# Fitting a minibinder to glutaredoxin

Our starting design is a 79-residue minibinder that lays two helices against a glutaredoxin from Vibrionaceae.

Target: MKRITLYMGPRCPHCEAAKAYLDKKGLRYRVVDTATPKGKKLLAATGSRGVPVICIGDTTLRGFSPKAVEKALKGE

Starting design: SMTFKEMIDYLQDHVQEIRRLASREDPEAYEFSDDAWDKIDELERDFERTGDTEKAERYAQRFLEEFDRRREEVLRALS

Predicted complex (target, then binder):
């Protein structure tokens, strides 16, 4: 099973939409809070400047798209 | 007894549940969750590197026992 990590921050509607989608699908995922110093460093390490970011295995998705998430999960 | 995959799944499910129950501004529950995820990642990376199932299960079991104890403490503090 591919590891899923959601990078999110405060006052981010697209982040909440991503989280709601992952919860609805019953998927296991880690949440990284980019409002923390550690979270900011982890986000920067993905090469991304903003949230949400969804890492699925080796794939980094910048922004939230249900189709992109499903494609990354199926691409095992 | 649980396999390595079963122990990882158990840990992920319960860490995720703690995160759902904690308020956004509960630093102890967040820190517990974040630390637990770091350990889960370490266990998986070590198993991937070595391929040693018995060692991986031994290490995961040790962490799982500590995790359960700590989780009960965190849940009590949230109630």
């Amino acid at each position: 099973m591919k590891r899923i990590t959601l990078y999110m921050g405060p006052r981010c509607p697209h982040c909440e939409a991503a989280k709601a989608y992952l919860d609805k699908k019953g998927l296991r995922y880690r949440v990284v809070d980019t409002a923390t110093p550690k979270g900011k460093k982890l986000l920067a390490a993905t090469g991304s400047r903003g949230v949400p970011v969804i890492c699925i295995g080796d794939t980094t998705l910048r922004g939230f798209s249900p189709k992109a998430v499903e494609k990354a999960l199926k691409g095992e | 007894s649980m396999t390595f995959k079963e122990m990882i799944d158990y840990l992920q499910d319960h860490v995720q549940e703690i995160r759902r129950l904690a308020s956004r501004e509960d630093p102890e529950a967040y820190e517990f969750s974040d630390d637990a995820w770091d350990k889960i990642d370490e266990l998986e990376r070590d198993f991937e590197r070595t391929g040693d199932t018995e060692k991986a299960e031994r290490y995961a079991q040790r962490f799982l026992e500590e995790f359960d104890r700590r989780r009960e403490e965190v849940l009590r503090a949230l109630s």

Every structure and binding outcome here is computed, with no experimental measurement behind it.

On the binder's first helix, Asp9, Gln12 and Asp13 surround target Arg28, while Gln16 hydrogen-bonds to the backbone of target Leu27 and Tyr29. Binder Arg20 pairs with target Asp23, and Arg24, in the following loop, with target Glu16.

The second helix presents Asp34, Asp38, Asp41 and Glu44 to a basic patch formed by target Arg3, Arg30 and Lys38. Among these acids, binder Trp37 rests against target Arg3, Tyr29 and Arg30. Each candidate is made from, and compared with, the parent: the best design so far.

## The second helix and the basic patch

Problem: What happens to binding if we put tyrosine in place of binder Trp37?

Solution: It is predicted to weaken, so we keep the parent. Tryptophan spans target Arg3, Tyr29 and Arg30, whereas the candidate has no reliable pose. In this setting, the smaller ring may cover that surface less well.

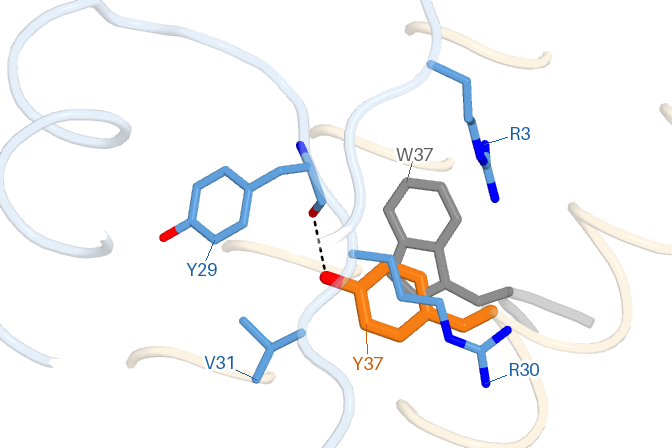
Tyrosine in place of binder Trp37 near target Arg3, Tyr29 and Arg30, with the old side chain gray, the new one orange and target residues blue. Throughout, dashed lines are the polar contacts of just the one model drawn; some don't hold up in repeat predictions, and the text doesn't count them.

Problem: Should we expect tyrosine in place of binder Asp34 to leave binding intact, or change it?

Solution: Change it, much for the worse, in the prediction. Aspartate forms salt bridges with target Arg30 and Lys38. The candidate cannot be placed with confidence, plausibly because a bulky, neutral ring cannot replace that charge pairing.

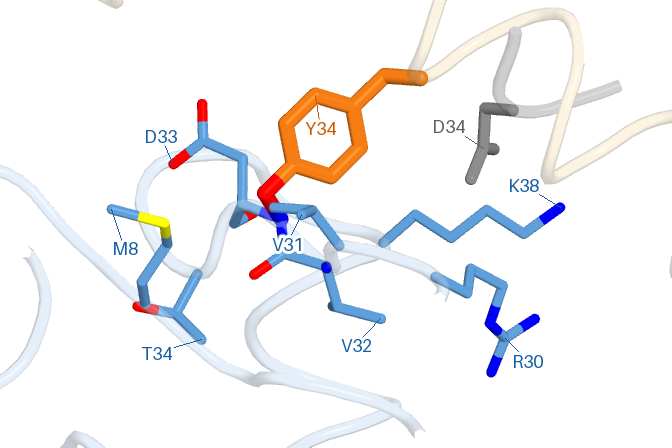
Tyrosine in place of binder Asp34, near target Arg30, Asp33 and Lys38.

Problem: Is the candidate with glutamine in place of binder Asp41 worse at binding than the parent?

Solution: Yes, it is predicted to be far worse. Asp41 bridges target Arg3 and Arg30, and no dependable pose emerges without it. Glutamine can still make hydrogen bonds, which suggests that the charge matters.

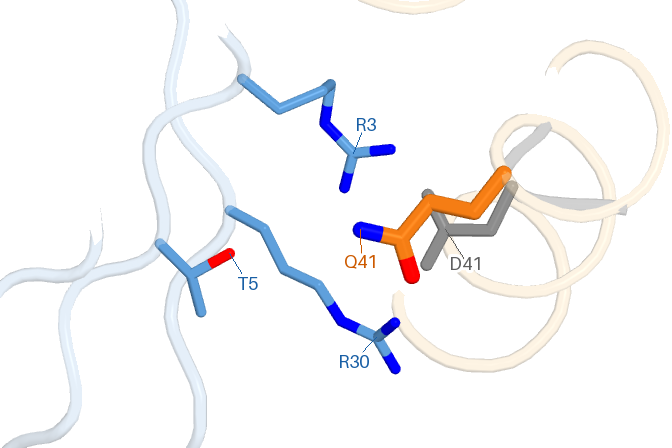
Glutamine in place of binder Asp41, overlaid on the parent's pose near target Arg3 and Arg30.

Problem: What happens if we go with valine in place of binder Trp37?

Solution: Predicted binding gets much weaker, and the pose becomes uncertain. Short, branched valine probably cannot reach across target Arg3, Tyr29 and Arg30 as tryptophan does, and it is a poor helix former.

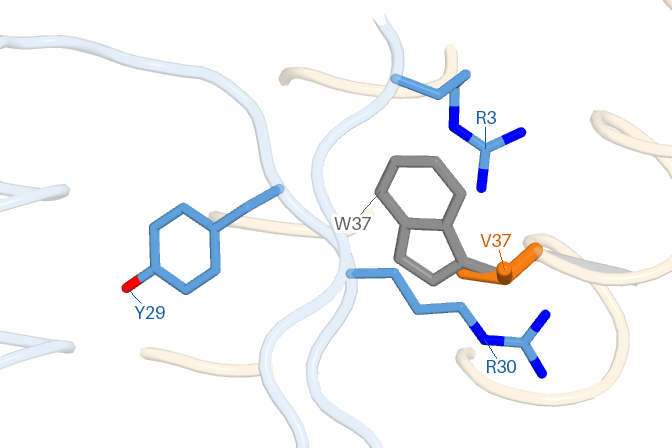
Valine in place of binder Trp37, overlaid on the parent's pose near target Arg3, Tyr29 and Arg30.

## The loop and its flanking helices

Problem: Should phenylalanine in place of binder Arg24 leave binding intact, or change it?

Solution: The prediction is a change for the better, and this candidate becomes the parent. The salt bridge to target Glu16 gives way to packing against target Met8, Gly9, Val31 and Asp33. Burying a ring there may be worth more than an exposed ion pair.

Elsewhere, binder Tyr30 gains contact with target Val31 and a hydrogen bond to the backbone of target Asp33. Binder Asp13 loses its packing against target Arg28, and binder Gln16 its bond to target Leu27.

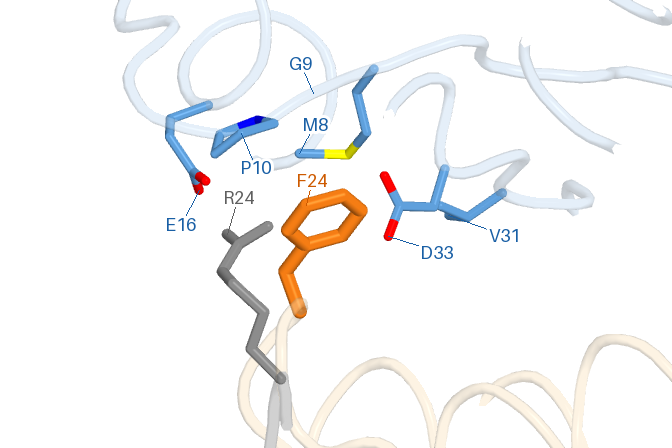
Phenylalanine in place of binder Arg24, near target Met8, Gly9, Glu16, Val31 and Asp33.

Problem: Is binding worse with glutamine in place of binder Asp9 and tryptophan in place of Gln16?

Solution: Yes, it is computed to be far worse, with no trustworthy pose. In the parent, Asp9 pairs with target Arg28, and Gln16 hydrogen-bonds to the backbone of target Tyr29. Lost charge or added bulk could be responsible; we cannot separate the mutations.

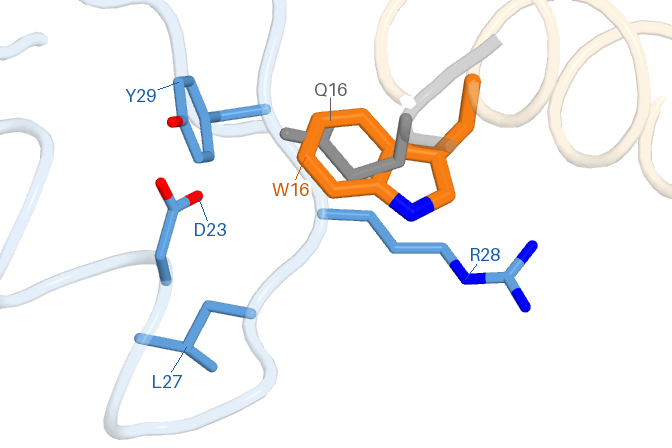
Tryptophan in place of binder Gln16, near target Leu27, Arg28 and Tyr29.

Problem: What happens with tyrosine in place of binder Arg20 and methionine in place of Tyr30?

Solution: Predicted binding falls sharply, and no clear pose remains. The mutations remove a salt bridge to target Asp23 and a ring that lies against target Val31 and bonds to the backbone of target Asp33. Either loss may matter.

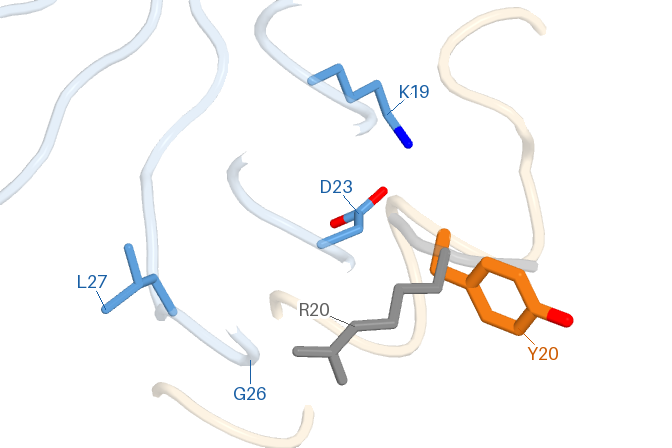
Tyrosine in place of binder Arg20, overlaid on the parent's pose near target Lys19 and Asp23.

Problem: Should we expect leucine in place of binder Arg20, with serine in place of Asp41, to preserve binding or change it?

Solution: Expect a large change for the worse. Neither new residue can keep the salt bridges, Arg20's to target Asp23 or Asp41's to target Arg3 and Arg30, and the placement is uncertain. The earlier glutamine result suggests that losing Asp41 could suffice.

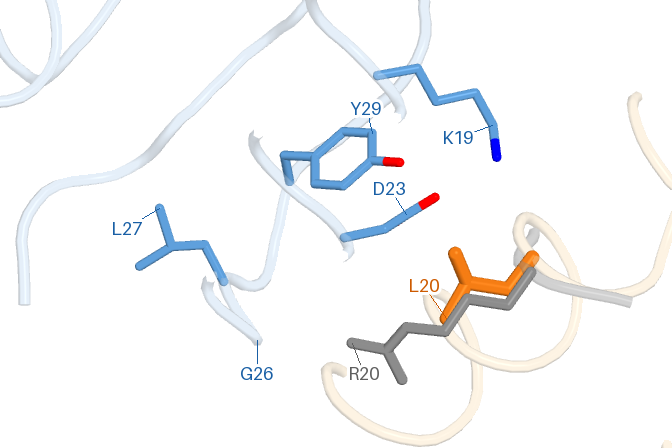
Leucine in place of binder Arg20, overlaid on the parent's pose near target Lys19, Asp23 and Tyr29.

## Around target Arg28 and Arg30

Problem: Is the candidate with leucine in place of binder Gln12 worse than the parent?

Solution: No, it is predicted to bind better, and becomes the parent. Both side chains lie against target Arg28, and binder Asp9 stops packing there, so the contacts alone do not explain the gain. Leucine may better suit the nonpolar stem of arginine, or stabilize the helix.

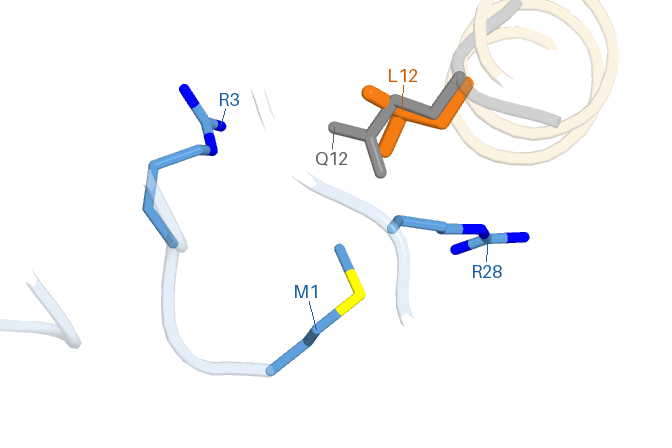
Leucine in place of binder Gln12, near target Met1, Arg3 and Arg28.

Problem: What happens if we put glutamate in place of both binder Asp9 and Trp37?

Solution: Modelled binding gets weaker. Glu9 retains the salt bridge to target Arg28, but Glu37 keeps only target Arg30, losing Arg3 and Tyr29. Binder Arg19 also bonds to the backbone of target Tyr29 and approaches the like charge of target Arg30. Reduced packing and repulsion may both contribute.

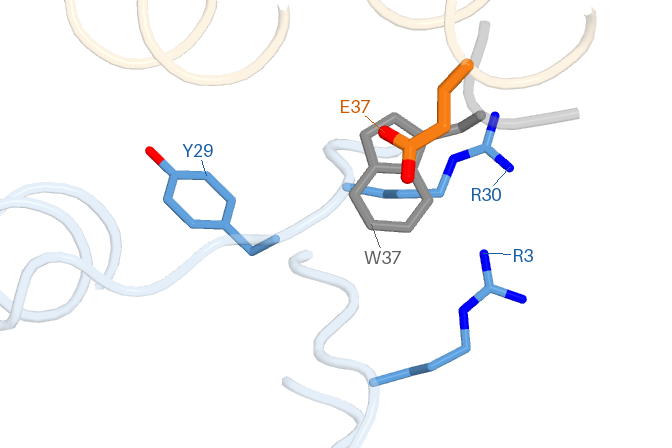
Glutamate in place of binder Trp37, near target Arg3, Tyr29 and Arg30.

Problem: Should phenylalanine in place of binder Asp34 leave binding intact, or change it?

Solution: It is predicted to change greatly for the worse. The ring touches target Arg30, Lys38 and Leu42, but the salt bridges to the first two vanish. As with tyrosine here, a ring seems a poor substitute for charge.

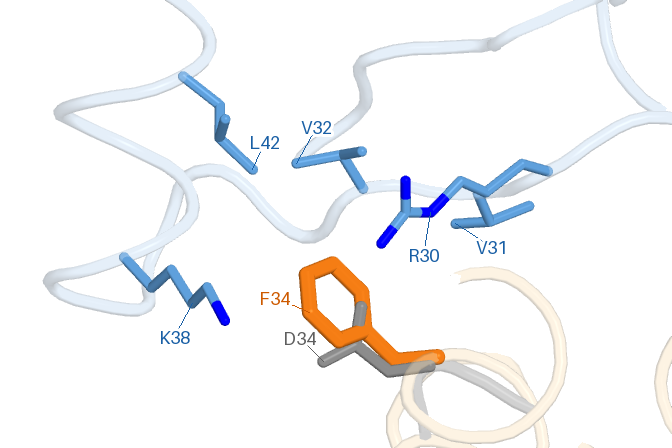
Phenylalanine in place of binder Asp34, near target Arg30, Lys38 and Leu42.

Problem: Is binding worse with lysine in place of binder Leu12 and phenylalanine in place of Asp13?

Solution: Yes, far worse in the prediction, which offers no reliable pose. In the parent, Leu12 rests against target Arg28 and Asp13 pairs with its charge. Adding a positive charge while removing a negative one probably makes this surface unwelcoming to arginine.

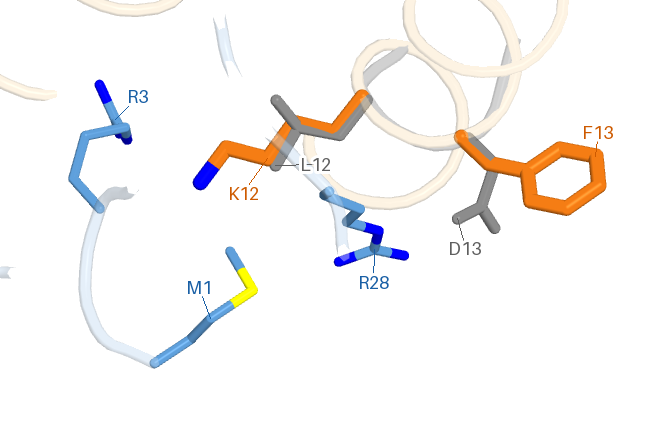
Lysine and phenylalanine in place of binder Leu12 and Asp13, overlaid on the parent's pose near target Arg3 and Arg28.

Problem: What happens with tyrosine in place of binder Asp13 and tryptophan in place of Asp38?

Solution: Computed binding gets much weaker, and the pose is unresolved. Asp13 pairs with target Arg28, and Asp38 with target Arg30 and Lys38. Taking an acid from each helix is the likely cause, though their shares are unknown.

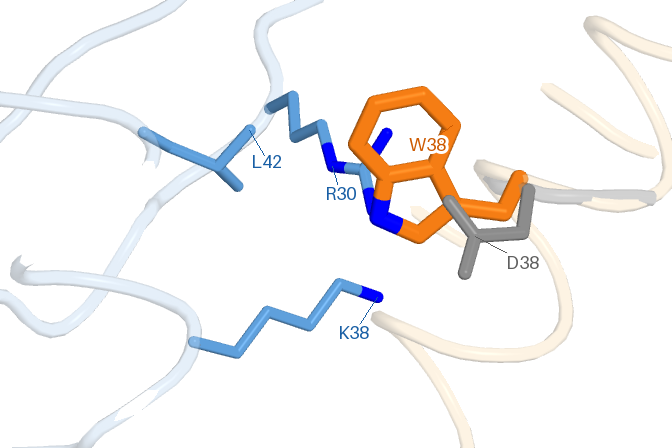
Tryptophan in place of binder Asp38, overlaid on the parent's pose near target Arg30, Lys38 and Leu42.

## Around target Tyr29 and Lys19

Problem: Should we expect leucine in place of binder Arg19, with tyrosine in place of Trp37, to preserve binding or change it?

Solution: Expect a large change for the better; both mutations pass into the new parent. Binder Arg19 sits close to the positive charge of target Lys19. Leucine removes that likely repulsion while keeping contact with target Tyr29 and Val31. Binder Tyr37 gives up target Arg3, stays against target Tyr29 and Arg30, and hydrogen-bonds to the Tyr29 backbone. Binder Phe24 loses target Val31, and binder Tyr30 loses target Asp33.

Tyrosine alone is unfavorable in the starting design, so it is tempting to credit leucine, but this candidate isolates neither mutation.

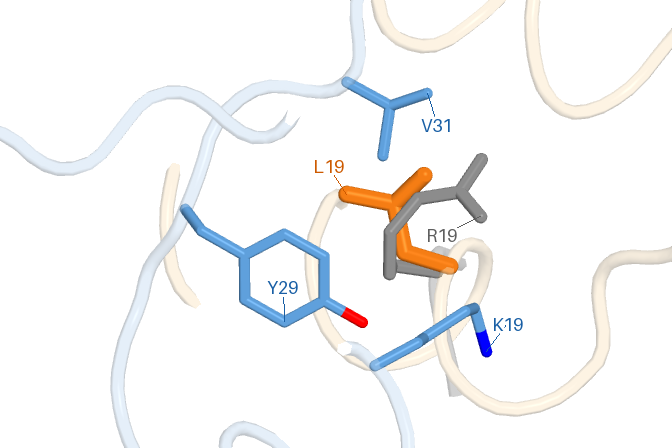
Leucine in place of binder Arg19, near target Lys19, Tyr29 and Val31.

Problem: Is the candidate with valine in place of binder Ile18 and tryptophan in place of Tyr37 worse than the parent?

Solution: Yes, its predicted binding is worse. Neither residue at position 18 steadily touches the target. Tryptophan regains target Arg3 and also bonds to the backbone of target Tyr29, but binder Phe24 trades target Gly9, Pro10 and Asp33 for Glu16. That shift, or altered packing within the binder, could explain the decline.

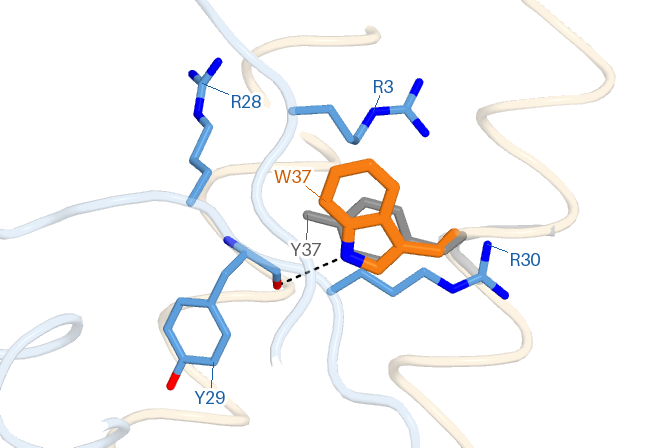
Tryptophan in place of binder Tyr37, near target Arg3, Tyr29 and Arg30.

Problem: What happens with aspartate in place of binder Gln16 and glutamate in place of Ala22?

Solution: Predicted binding gets far weaker, with no convincing pose. Gln16 lies against target Arg28 and Tyr29 and bonds to the latter's backbone, while Ala22 only grazes target Lys19. Aspartate is shorter and lacks glutamine's hydrogen-bond donor, a plausible cause, although Glu22 may contribute.

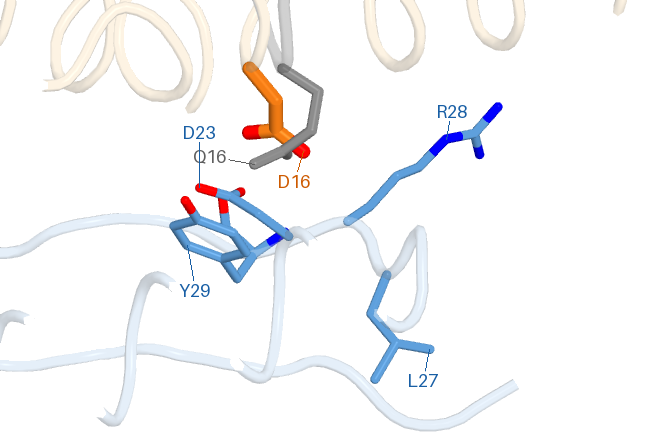
Aspartate in place of binder Gln16, overlaid on the parent's pose near target Arg28 and Tyr29.

Problem: Should tyrosine in place of binder Arg20, on its own, leave binding intact or change it?

Solution: It is predicted to change much for the worse, so the parent stays. By now Arg20 only brushes target Lys19 and Asp23. Tyrosine settles against that aspartate, while binder Phe24 trades target Asp33 for Glu16 and binder Asp34 loses a backbone hydrogen bond with target Arg30. These shifts do not clearly explain so large a loss; longer-range charge attraction may matter.

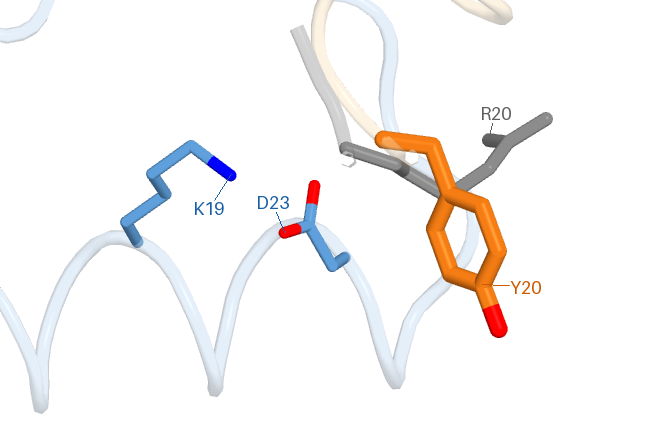
Tyrosine in place of binder Arg20, near target Lys19 and Asp23.

## The whole interface

The best design has leucine in place of Gln12 and of Arg19, phenylalanine in place of Arg24, and tyrosine in place of Trp37. Its interface is confidently modelled, and it is predicted to bind far better than the starting design.

Final design: SMTFKEMIDYLLDHVQEILRLASFEDPEAYEFSDDAYDKIDELERDFERTGDTEKAERYAQRFLEEFDRRREEVLRALS

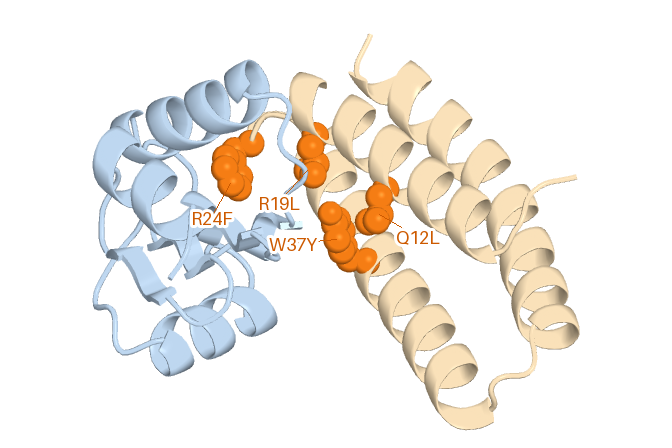
The final complex, with the target pale blue, the binder pale orange and side chains that differ from the start as orange spheres.

What does this target want? The predictions favor acids facing its basic residues: binder Asp9 and Asp13 at target Arg28, Asp34 and Asp38 at target Arg30 and Lys38, and Asp41 at target Arg3 and Arg30. Single mutations make the case clearest for Asp34 and Asp41.

Around those charges, they favor nonpolar packing: binder Leu12 against target Arg28, and Phe24 against target Met8, Gly9, Pro10 and Asp33. Near target Tyr29, they favor binder Leu19 together with aromatic Tyr37. Binder Gln16 supplies a hydrogen bond to the target backbone there, though its support comes only from paired mutations.

The predictions argue against trading the binder's salt-bridging aspartates for neutral or aromatic residues, or placing valine at 37 or tyrosine at 20. More tentatively, they favor keeping positive charge at binder positions 12 and 19 away from target Arg28 and Lys19.